The starting design was a 126-residue nanobody (VHH) modelled against a PHP domain protein from Eubacteriales, whose sequence here may be one domain of the protein. Structures and effects on binding all came from prediction rather than measurement, and are best read as reasonable guesses.

Target sequence: MEFFADYHTHTVYSDGGGTIEENARAAKEKGLEVLGITDHGPANIGVGVKNADTYLEIKEEIEAVRLKIPELKILCGAEANITGLDGAIDIPDNIVRKLDFLIVGLHPFVWGKSPADFLSIVAGNQLAPVSQSIREKVKVNNTKALIECIYKHKVFCISHPGLKMPVDIEELSRHCAARDTALEINTGHKYNKHELVVKALPAGVNFVVNSDAHFPDTVGRLLDGRLVLDRFNVPVDRVTNAR

Starting nanobody: DVQLVESGGGLVQAGGSLRLSCAASGFTISDYPMYWGRQAPGKGREWVSGISKSGSNTAYASSVKGRFTISRDNAKNTLYLQMNNLKPEDTALYYCVKAQGSTLTLRDKGSPDFYWGQGTQVTVSS

Computed backbone of the complex, before any changes:
């Protein structure tokens, strides 16, 4: 299979080392047809965008870059953070409506919407390796938060599900399939992508392969996702950005 | 139906000027970024200039920057290209171009489509 898009990239607006134009030129050089700009939401501690209005600045800069590279479809998105067990995210609805698409993920260092949510997300996930009992509770909470989120918002994909944040992939996949939300196969991190694919396949959910690029030279670096999908004979029509 | 009608082409001596116009119908030009493209004899199509929906952002090919100016009049549903200091290598069929963006979906596999007008001939003599 061949990938025509990379929907998950970062820029200097959050923790990436390149500009929107540099990412766009790298995507064009790699032969991509579609690029997503998805900087971290503001609740991501130390690395998120300055505030939610930053996405309006990003949107304007994308418009300027589109004029320079008309053949590349450049989409304005966000990698939003789960901030509460009720599925709350760190991007207000009025900004979400102005985005082209939304990626949502669980990240280990995020300001929760309340002290209780902060403790459940940050402390719970930091203690999961210590105890099987804690890991199971965290897995239930993480899974619930993601499911609540995809029923509240139109979510394009869940970013790197299972990376350091335990999640019930089988349960998540059933709800993602029902909501037409893809599961990301992320090539920018090492984690158990094989388990993700094996557990998600039976639910009929779609996959999307993204780089999570933080530098222009890693934009469109999708080979490791292809290798995983080929190993398990995943049909092309189950992969959002493949043909 | 979408229609783009270019005008203002012709024969001009090197160093001369022309103003191209594009009358748009079947859609509201203010909702889209707009472009000028061209095709020289025996060559492929190339981008010349682009302008944002509001007109606040413009882009130019390096070969025309400083000589060509794109503008739009949203009230008249019209796109313009002012071409100054024309050179023989600017000889081409010039097209008005509308971006036809695809809505992002889980099944969207394409780059953006473009609608190209019929073109207006510009010939620059030495």
């Amino acid at each position: 299979m061949e990938f025509f898009a990379d929907y998950h990239t970062h820029t200097v607006y959050s923790d990436g080392g390149g500009t929107i134009e540099e990412n766009a030129r790298a995507a064009k050089e790699k032969g991509l047809e579609v690029l997503g700009i998805t900087d971290h939401g503001p609740a991501n501690i130390g690395v998120g965008v300055k505030n939610a209005d930053t996405y309006l600045e990003i949107k304007e800069e994308i418009e300027a870059v589109r004029l320079k590279i008309p053949e590349l479809k450049i989409l304005c998105g966000a990698e939003a953070n789960i901030t509460g067990l009720d599925g709350a995210i760190d991007i207000p609805d009025n900004i979400v409506r102005k985005l082209d698409f939304l990626i949502v993920g669980l990240h280990p260092f995020v300001w929760g919407k309340s002290p209780a949510d902060f403790l459940s997300i940050v402390a719970g996930n930091q203690l999961a390796p210590v105890s099987q009992s804690i890991r199971e509770k965290v897995k239930v909470n993480n899974t619930k938060a993601l499911i609540e989120c995809i029923y509240k918002h139109k979510v394009f994909c869940i970013s790197h599900p299972g990376l350091k944040m335990p999640v019930d992939i089988e349960e998540l996949s059933r709800h993602c399939a029902a909501r037409d939300t893809a599961l990301e196969i992320n090539t920018g991190h090492k984690y158990n992508k094989h388990e993700l694919v094996v557990k998600a396949l039976p639910a009929g959910v779609n996959f999307v392969v993204n780089s999570d690029a933080h530098f222009p030279d890693t934009v469109g670096r999708l080979l490791d996702g292809r290798l995983v999908l080929d190993r398990f004979n995943v049909p092309v029509d189950r992969v959002t950005n493949a043909r | 139906d979408v229609q783009l009608v270019e005008s203002g082409g012709g024969l001009v001596q090197a160093g001369g000027s022309l103003r191209l116009s594009c009358a748009a119908s079947g859609f509201t030009i203010s909702d889209y970024p707009m472009y000028w493209g061209r095709q020289a004899p025996g060559k492929g199509r190339e981008w010349v200039s682009g302008i944002s929906k509001s007109g606040s952002n413009t882009a130019y090919a390096s070969s025309v920057k400083g000589r060509f100016t794109i503008s739009r009049d949203n009230a008249k549903n019209t796109l313009y290209l002012q071409m100054n200091n024309l050179k023989p290598e600017d000889t081409a069929l010039y097209y008005c171009v509308k971006a036809q963006g695809s809505t992002l979906t889980l099944r969207d596999k394409g780059s953006p489509d473009f609608y190209w007008g019929q073109g207006t001939q510009v010939t620059v003599s030495s």

Numbering ran sequentially along each chain and followed no antibody scheme. The nanobody's CDR2 lay along a target helix, with Ser52 against Glu63, Asn57 against Ala64, and Ala59 against Leu67 and Lys68. Its Tyr35, in CDR1, met target Leu67 and Pro70, and framework Trp47 also rested on Pro70.

In CDR3, Leu104, Leu106 and Lys109 touched target Leu75, Phe156 and Phe4, respectively. Binder Asp108 formed a salt bridge with target Lys73, while Pro112 and Phe114 covered the target stretch from Pro70 to Lys73. Each candidate was made from the best design so far, the incumbent, and compared with it. All substitutions were in the binder.

## Candidate 1: position 106

Leu106 to Ile, in CDR3, was predicted to be highly advantageous. Leucine had contacted only target Phe156, whereas isoleucine also reached Tyr7, Leu75 and Phe101. The two side chains are the same size, so the earlier branch of isoleucine probably gave a better fit to this hydrophobic cluster.

Nearby, binder Leu104 moved from target Leu75 to Arg66, and Thr105 gained a backbone hydrogen bond to target Lys73. Binder Arg107 came close to the similarly charged target Lys154, and Asn57 loosened from target Ala64. This candidate became the incumbent.

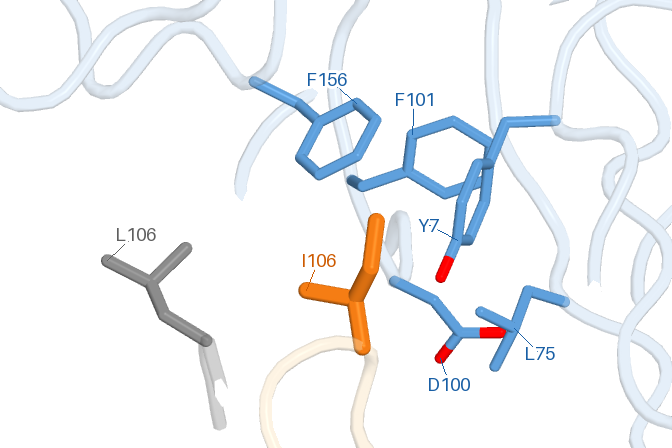
Leu106 to Ile among target Tyr7, Leu75, Phe101 and Phe156, with the old binder laid onto the new pose; in close-ups the old side chain is gray, the new one orange and target residues blue. These views use one predicted model apiece and draw its polar contacts as dashes; the discussion ignores those that don't recur across predictions.

## Candidate 2: positions 51 and 106

With Ile51 to Leu in CDR2 and Ile106 to Val in CDR3, binding was predicted to be much weaker. Position 51 only grazed target Leu67 in either form, and valine kept the same partners as Ile106. Binder Lys109 and Ser111 lost hydrogen bonds to the target backbone at Thr240 and Glu71, though Asn57 returned to Ala64. The smaller valine may have filled the cluster less well, but the substitutions were not separated, and neither was kept.

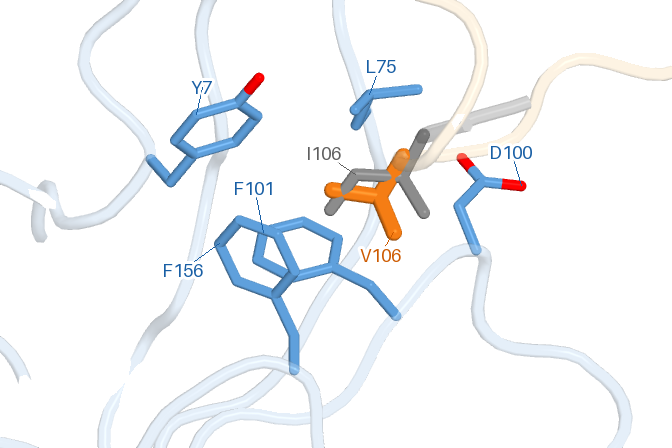
Ile106 to Val beside target Tyr7, Leu75, Phe101 and Phe156.

## Candidate 3: position 52

Ser52 to Leu, in CDR2, was computed to be strongly unfavorable. The incumbent's serine made only slight contact with Leu67 on the target helix, and with leucine the model could not place the nanobody reliably. A bulky side chain may have had too little room so near the helix. Ser52 stayed.

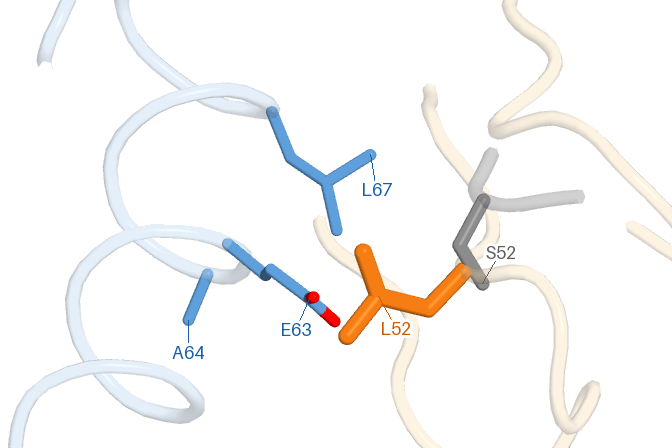
Ser52 to Leu near target Glu63, Ala64 and Leu67.

## Candidate 4: positions 111 and 112

The CDR3 pair Ser111 to Val and Pro112 to Lys left the nanobody far less likely to bind, by the model. Ser111 had lain against target Glu33, bonding to it through the backbone, and had hydrogen-bonded to the backbone of Glu71. Pro112 had rested on target Glu71, Leu72 and Lys73. No dependable binding arrangement emerged afterward, and the pair was discarded. Losing the rigid proline or placing lysine beside target Lys73 could have contributed, as could the branched valine.

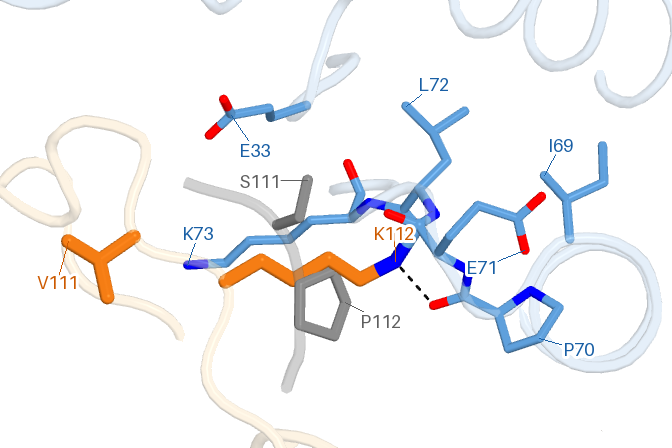
Ser111 to Val and Pro112 to Lys beside target Glu33, Glu71, Leu72 and Lys73.

## Candidate 5: positions 52 and 112

Ser52 to Gly together with Pro112 to Val was predicted to be harmful. Glycine, like serine, just brushed target Leu67. Valine retained proline's contact with target Lys73 but not those with Glu71 and Leu72. Binder Phe114 picked up Glu71, while Ser111 lost its bond to that residue's backbone. Both substitutions could have made their loops more flexible, so the cost could not be assigned to either. The incumbent stood.

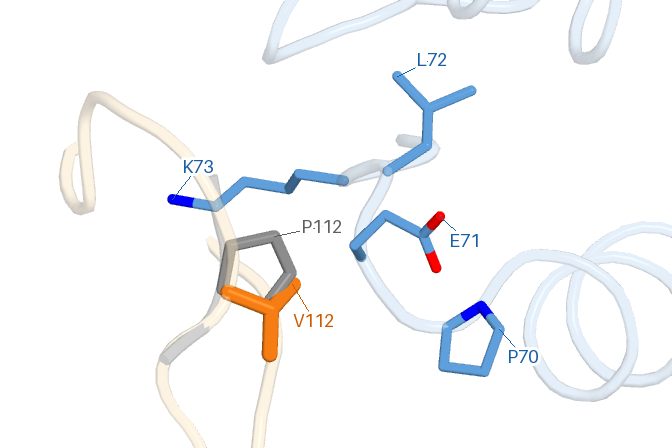
Pro112 to Val against target Pro70, Glu71, Leu72 and Lys73.

## Candidate 6: positions 35 and 110

Combining Tyr35 to Arg in CDR1 with Gly110 to Ile in CDR3 was predicted to be severely damaging. Tyrosine had covered target Leu67 and Pro70, and glycine had skimmed target Phe4, Glu33, Val34, Lys73 and Arg243. The variant, which put charge at a nonpolar contact and bulk where there had been no side chain, had no reliable placement and was dropped.

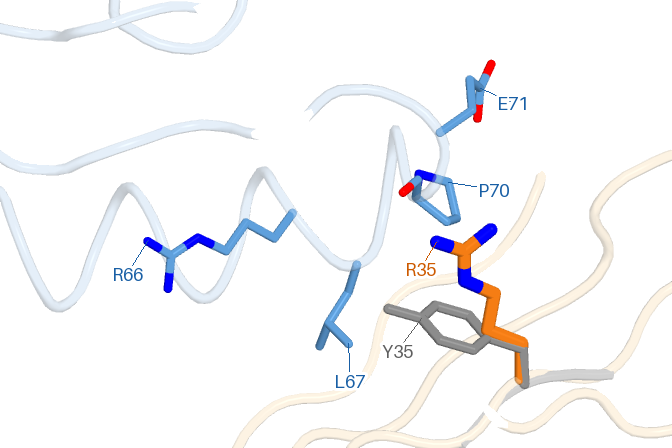
Tyr35 to Arg near target Arg66, Leu67, Pro70 and Glu71, with the variant laid onto the incumbent's pose.

## Candidate 7: positions 35 and 50

Tyr35 to Leu, accompanied by Gly50 to Pro in CDR2, gave a nanobody predicted to bind far more weakly. The position of the binder became uncertain. Leucine remained hydrophobic but lacked the flat ring that had lain on target Leu67 and Pro70. Proline, replacing a glycine at the edge of target Leu67, may also have strained the binder's backbone. Neither was carried forward.

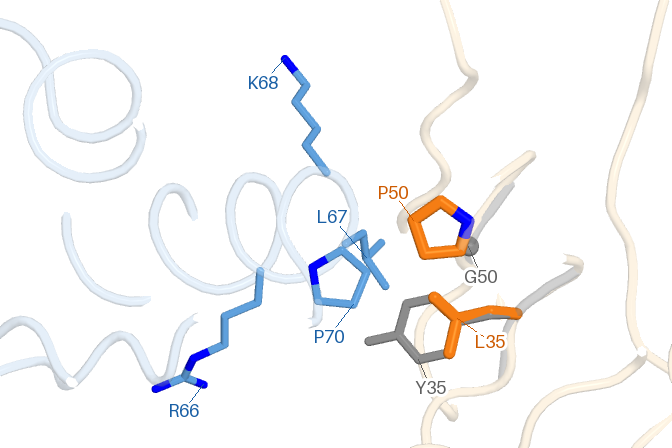
Tyr35 to Leu and Gly50 to Pro near target Leu67, Lys68 and Pro70, with the variant laid onto the incumbent's pose.

## Candidate 8: position 35

On its own, Tyr35 to Arg was computed to be very unfavorable. The model again found no convincing complex, so this substitution was sufficient for a loss like that of candidate 6. The nonpolar surface of target Leu67 and Pro70 apparently suited an aromatic ring much better than a flexible, charged chain. Tyr35 was retained.

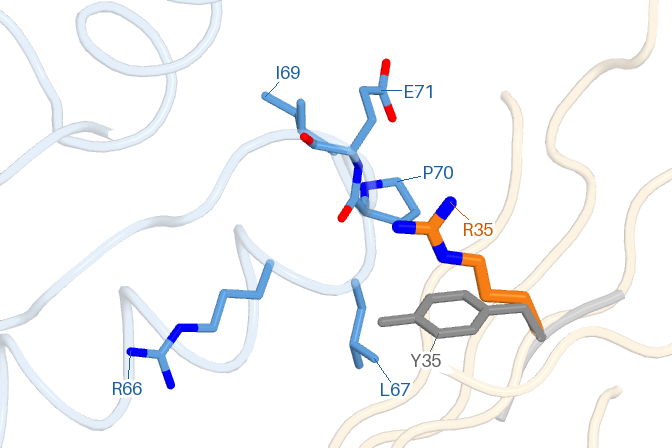
Tyr35 to Arg beside target Arg66, Leu67 and Pro70, with the variant laid onto the incumbent's pose.

## Candidate 9: position 110

Gly110 to Ile alone was predicted to be very harmful. It too left the nanobody without a trustworthy placement, so each half of candidate 6 was disruptive independently. Glycine's light contacts, including target Glu33, Val34 and Lys73, suggested a tight space rather than a cavity to fill. The loop may also have needed a backbone shape that glycine adopts easily. Gly110 remained.

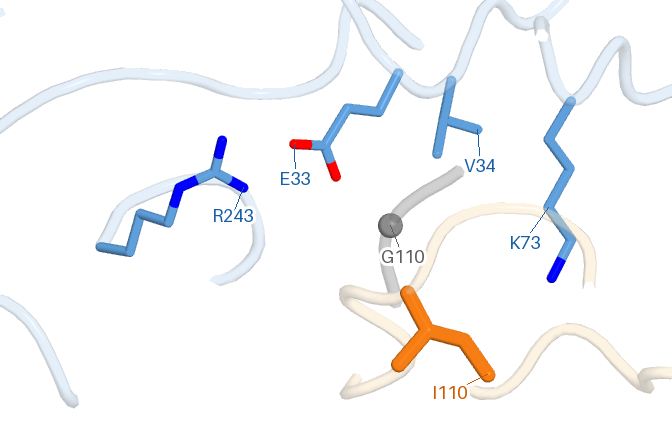
Gly110 to Ile among target Glu33, Val34, Lys73 and Arg243.

## Candidate 10: positions 35 and 110

A candidate carrying Tyr35 to Arg and Gly110 to Lys was much less likely to bind, by the model. The nanobody took up a different pose, in which Arg35 formed a salt bridge with target Glu22 and a hydrogen bond to the backbone of Gly17. Lys110 found no consistent partner. These polar contacts evidently did not make up for the original packing on target Leu67 and Pro70, and the incumbent was unchanged.

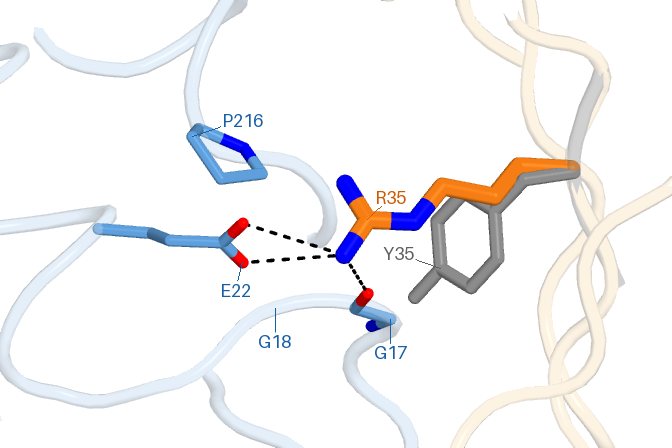
Tyr35 to Arg near target Gly17 and Glu22, with the old binder laid onto the new pose.

## Candidate 11: positions 105 and 107

Thr105 to Ser and Arg107 to Asn, both in CDR3, were together predicted to be tolerated, with essentially no change. Serine preserved the hydrogen bond to target Lys73, as expected for a bond made by the backbone. Asparagine removed the positive charge near target Lys154 but made no lasting contact of its own. Relieving that repulsion brought no evident gain in this pair, which was not adopted.

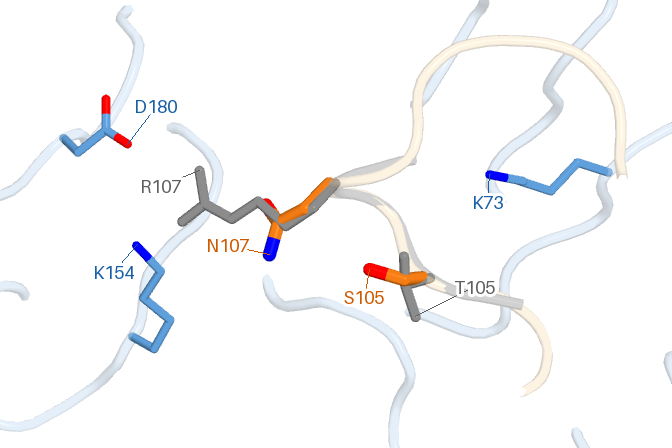
Thr105 to Ser and Arg107 to Asn near target Lys73 and Lys154.

## Candidate 12: positions 57 and 111

Asn57 to His in CDR2, with Ser111 to Ala in CDR3, was predicted to be helpful. Asparagine had only skirted target Ala64 and Leu67, whereas histidine packed against Ala64 and hydrogen-bonded to Glu60. Alanine kept the packing and backbone bond with target Glu33 but gave up serine's bond to Glu71.

Binder Ser56 also bonded to target Glu60, and Ser102 and Gly110 gained backbone bonds to target Lys73. Binder Trp47 lost a hydrogen bond to Glu71, and Leu104 lost contact with Lys73. The histidine ring's better reach along the helix was a plausible source of the gain, although it was not isolated. Both substitutions entered the incumbent.

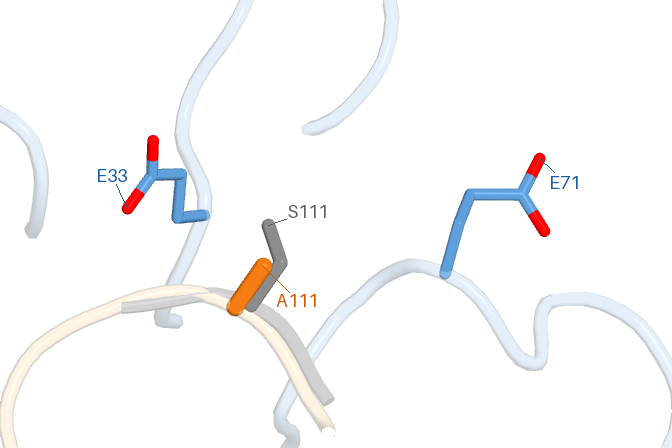
Ser111 to Ala beside target Glu33 and Glu71.

## Candidate 13: positions 35 and 109

Tyr35 to Leu paired with Lys109 to Arg in CDR3 was computed to be highly unfavorable. Tyrosine had rested on target Leu67 and Pro70, and lysine on target Phe4, but the variant could not be placed with confidence. Arginine conserved the charge, and Leu35 had also featured in candidate 7, so loss of the aromatic ring was the likelier, though unproven, cause. The pair was rejected.

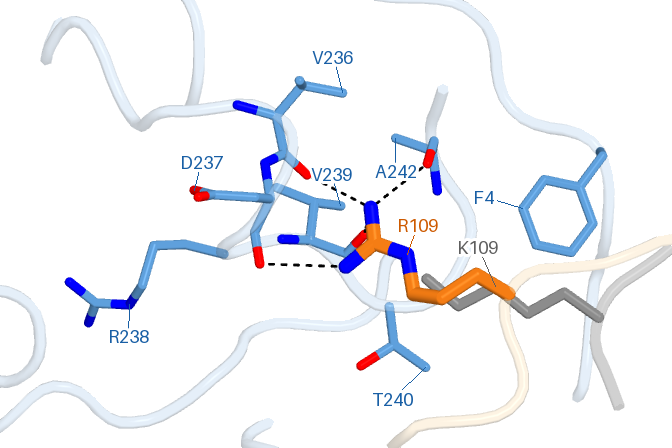
Lys109 to Arg near target Phe4 and Thr240.

## Candidate 14: positions 50 and 112

For Gly50 to Tyr with Pro112 to Asn, the prediction was much weaker binding. The model settled on no reliable complex. Tyrosine may have crowded target Leu67, which glycine had lightly touched, while asparagine removed the proline ring from target Glu71, Leu72 and Lys73. Either could have been responsible, and neither was kept.

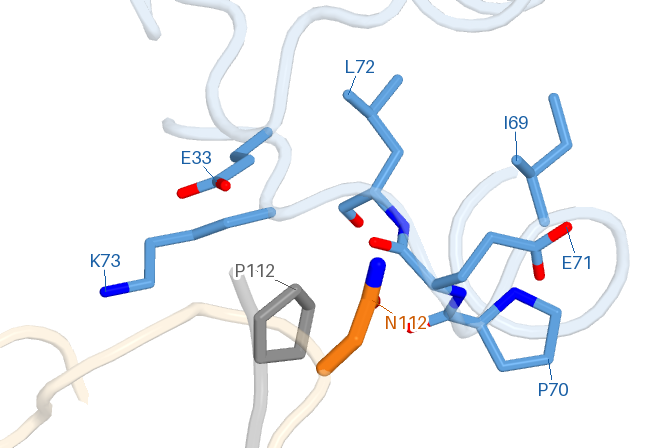
Pro112 to Asn near target Glu71, Leu72 and Lys73, with the variant laid onto the incumbent's pose.

## Candidate 15: positions 107 and 112

Arg107 to Trp and Pro112 to Trp were jointly predicted to be very damaging. Trp107 packed on target Lys154, replacing the like-charge encounter. Trp112 touched target Glu71 and Lys73 and bonded to the backbone of Pro70, but lacked proline's contact with Leu72.

Elsewhere, binder Ser56, Ser102 and Lys109 lost their interactions with target Glu60, Lys73 and Phe4, respectively. The large rings may have made local contacts at the expense of the overall fit. The incumbent was retained.

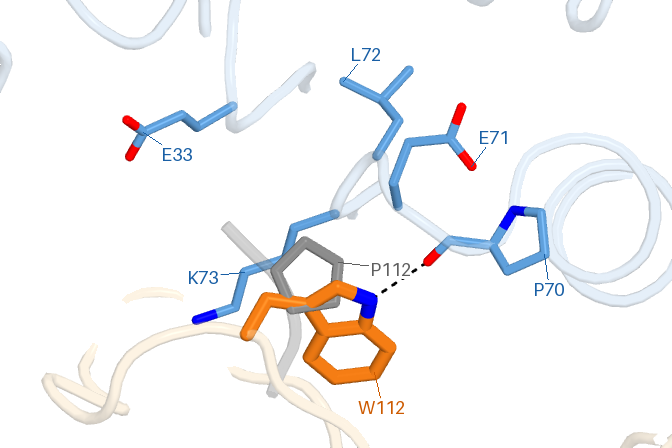
Pro112 to Trp against target Pro70, Glu71, Leu72 and Lys73.

## Candidate 16: positions 57 and 109

His57 to Tyr plus Lys109 to Trp made binding far less likely, by the model. Histidine had engaged target Glu60 and Ala64, and lysine had lain against target Phe4. With larger aromatic groups at both sites, no credible placement remained. Crowding was a possible explanation, but the responsible position could not be identified, and the candidate was set aside.

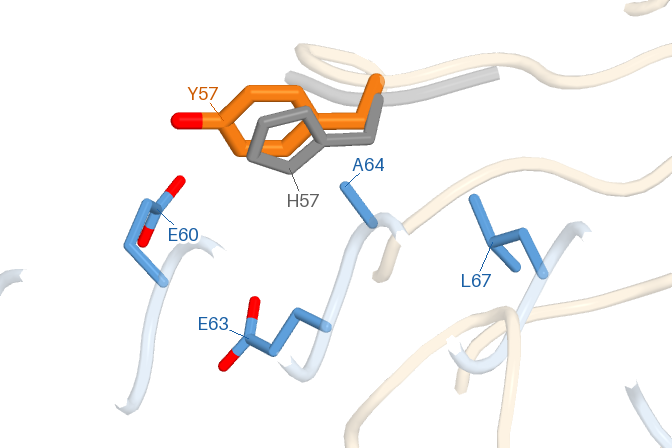
His57 to Tyr near target Glu60, Glu63, Ala64 and Leu67, with the variant laid onto the incumbent's pose.

## Candidate 17: positions 100 and 107

With Gln100 to Lys and Arg107 to Glu, both in CDR3, the nanobody was predicted to bind more tightly. Position 100 had no persistent target contact before or after. Glu107 turned the like-charge encounter with target Lys154 into a salt bridge. Binder Asp108 gained a salt bridge and Thr103 a backbone bond, both with target Lys73. Binder Ser56, Ser102 and Leu104 lost their interactions with target Glu60, Lys73 and Arg66, respectively.

Since neutral Asn107 had brought no gain in candidate 11, an opposite charge may have mattered more than simply removing the repulsion. An indirect contribution from Lys100 could not be excluded. Both substitutions were carried forward.

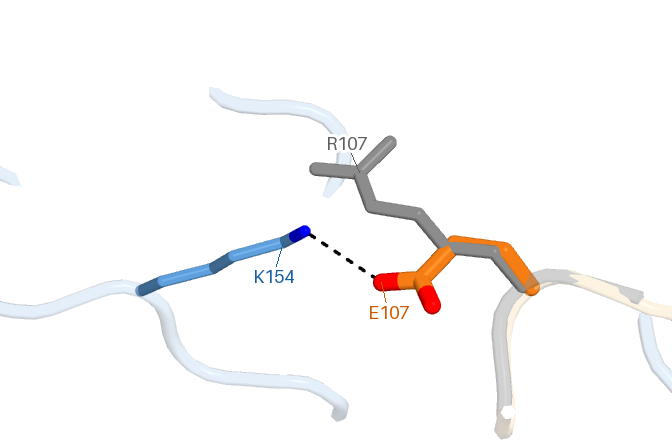
Arg107 to Glu beside target Lys154.

## The resulting design and the target's preferences

Candidate 17 was the best design overall. It carried Asn57 to His, Gln100 to Lys, Leu106 to Ile, Arg107 to Glu and Ser111 to Ala. Its interface was modelled with confidence, and it was predicted to bind much more tightly than the starting nanobody.

Final nanobody: DVQLVESGGGLVQAGGSLRLSCAASGFTISDYPMYWGRQAPGKGREWVSGISKSGSHTAYASSVKGRFTISRDNAKNTLYLQMNNLKPEDTALYYCVKAKGSTLTIEDKGAPDFYWGQGTQVTVSS

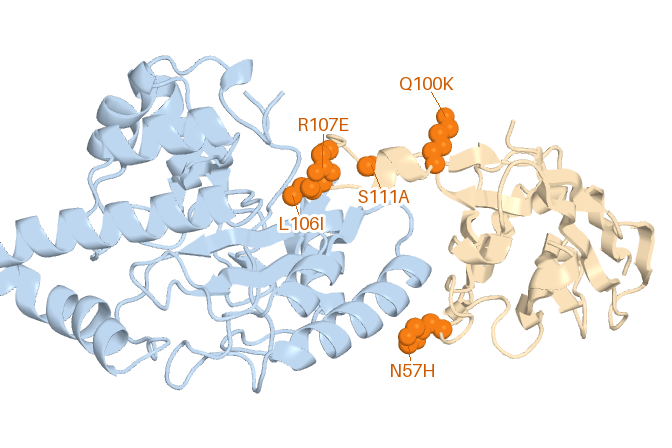
The whole final complex, with the target pale blue, the binder pale orange and side chains that differ from the start shown as orange spheres.

The predictions favored a well-fitted hydrophobic side chain in the cluster of target Tyr7, Leu75, Phe101 and Phe156, with Ile106 the only gain traced to a single substitution. They favored aromatic cover for target Leu67 and Pro70, supplied by binder Tyr35 and supported at Pro70 by Trp47 and Phe114. Target Lys73 anchored CDR3 through backbone bonds from Thr103, Thr105, Asp108 and Gly110, a salt bridge with Asp108, and packing by Pro112. On evidence from paired substitutions, the predictions also favored an acidic residue at 107 facing target Lys154, histidine at 57 against target Glu60 and Ala64, and a small residue at 111 beside target Glu33.

The clearest things to avoid were arginine at binder position 35 and bulky residues at 52 and 110, where light contact did not mean spare room. Every candidate that replaced Gly50, Lys109 or Pro112 was also predicted to be worse, although each carried a second substitution. Overall, the model favored keeping the compact residues of the loops while refining shape and charge at the side chains facing the target.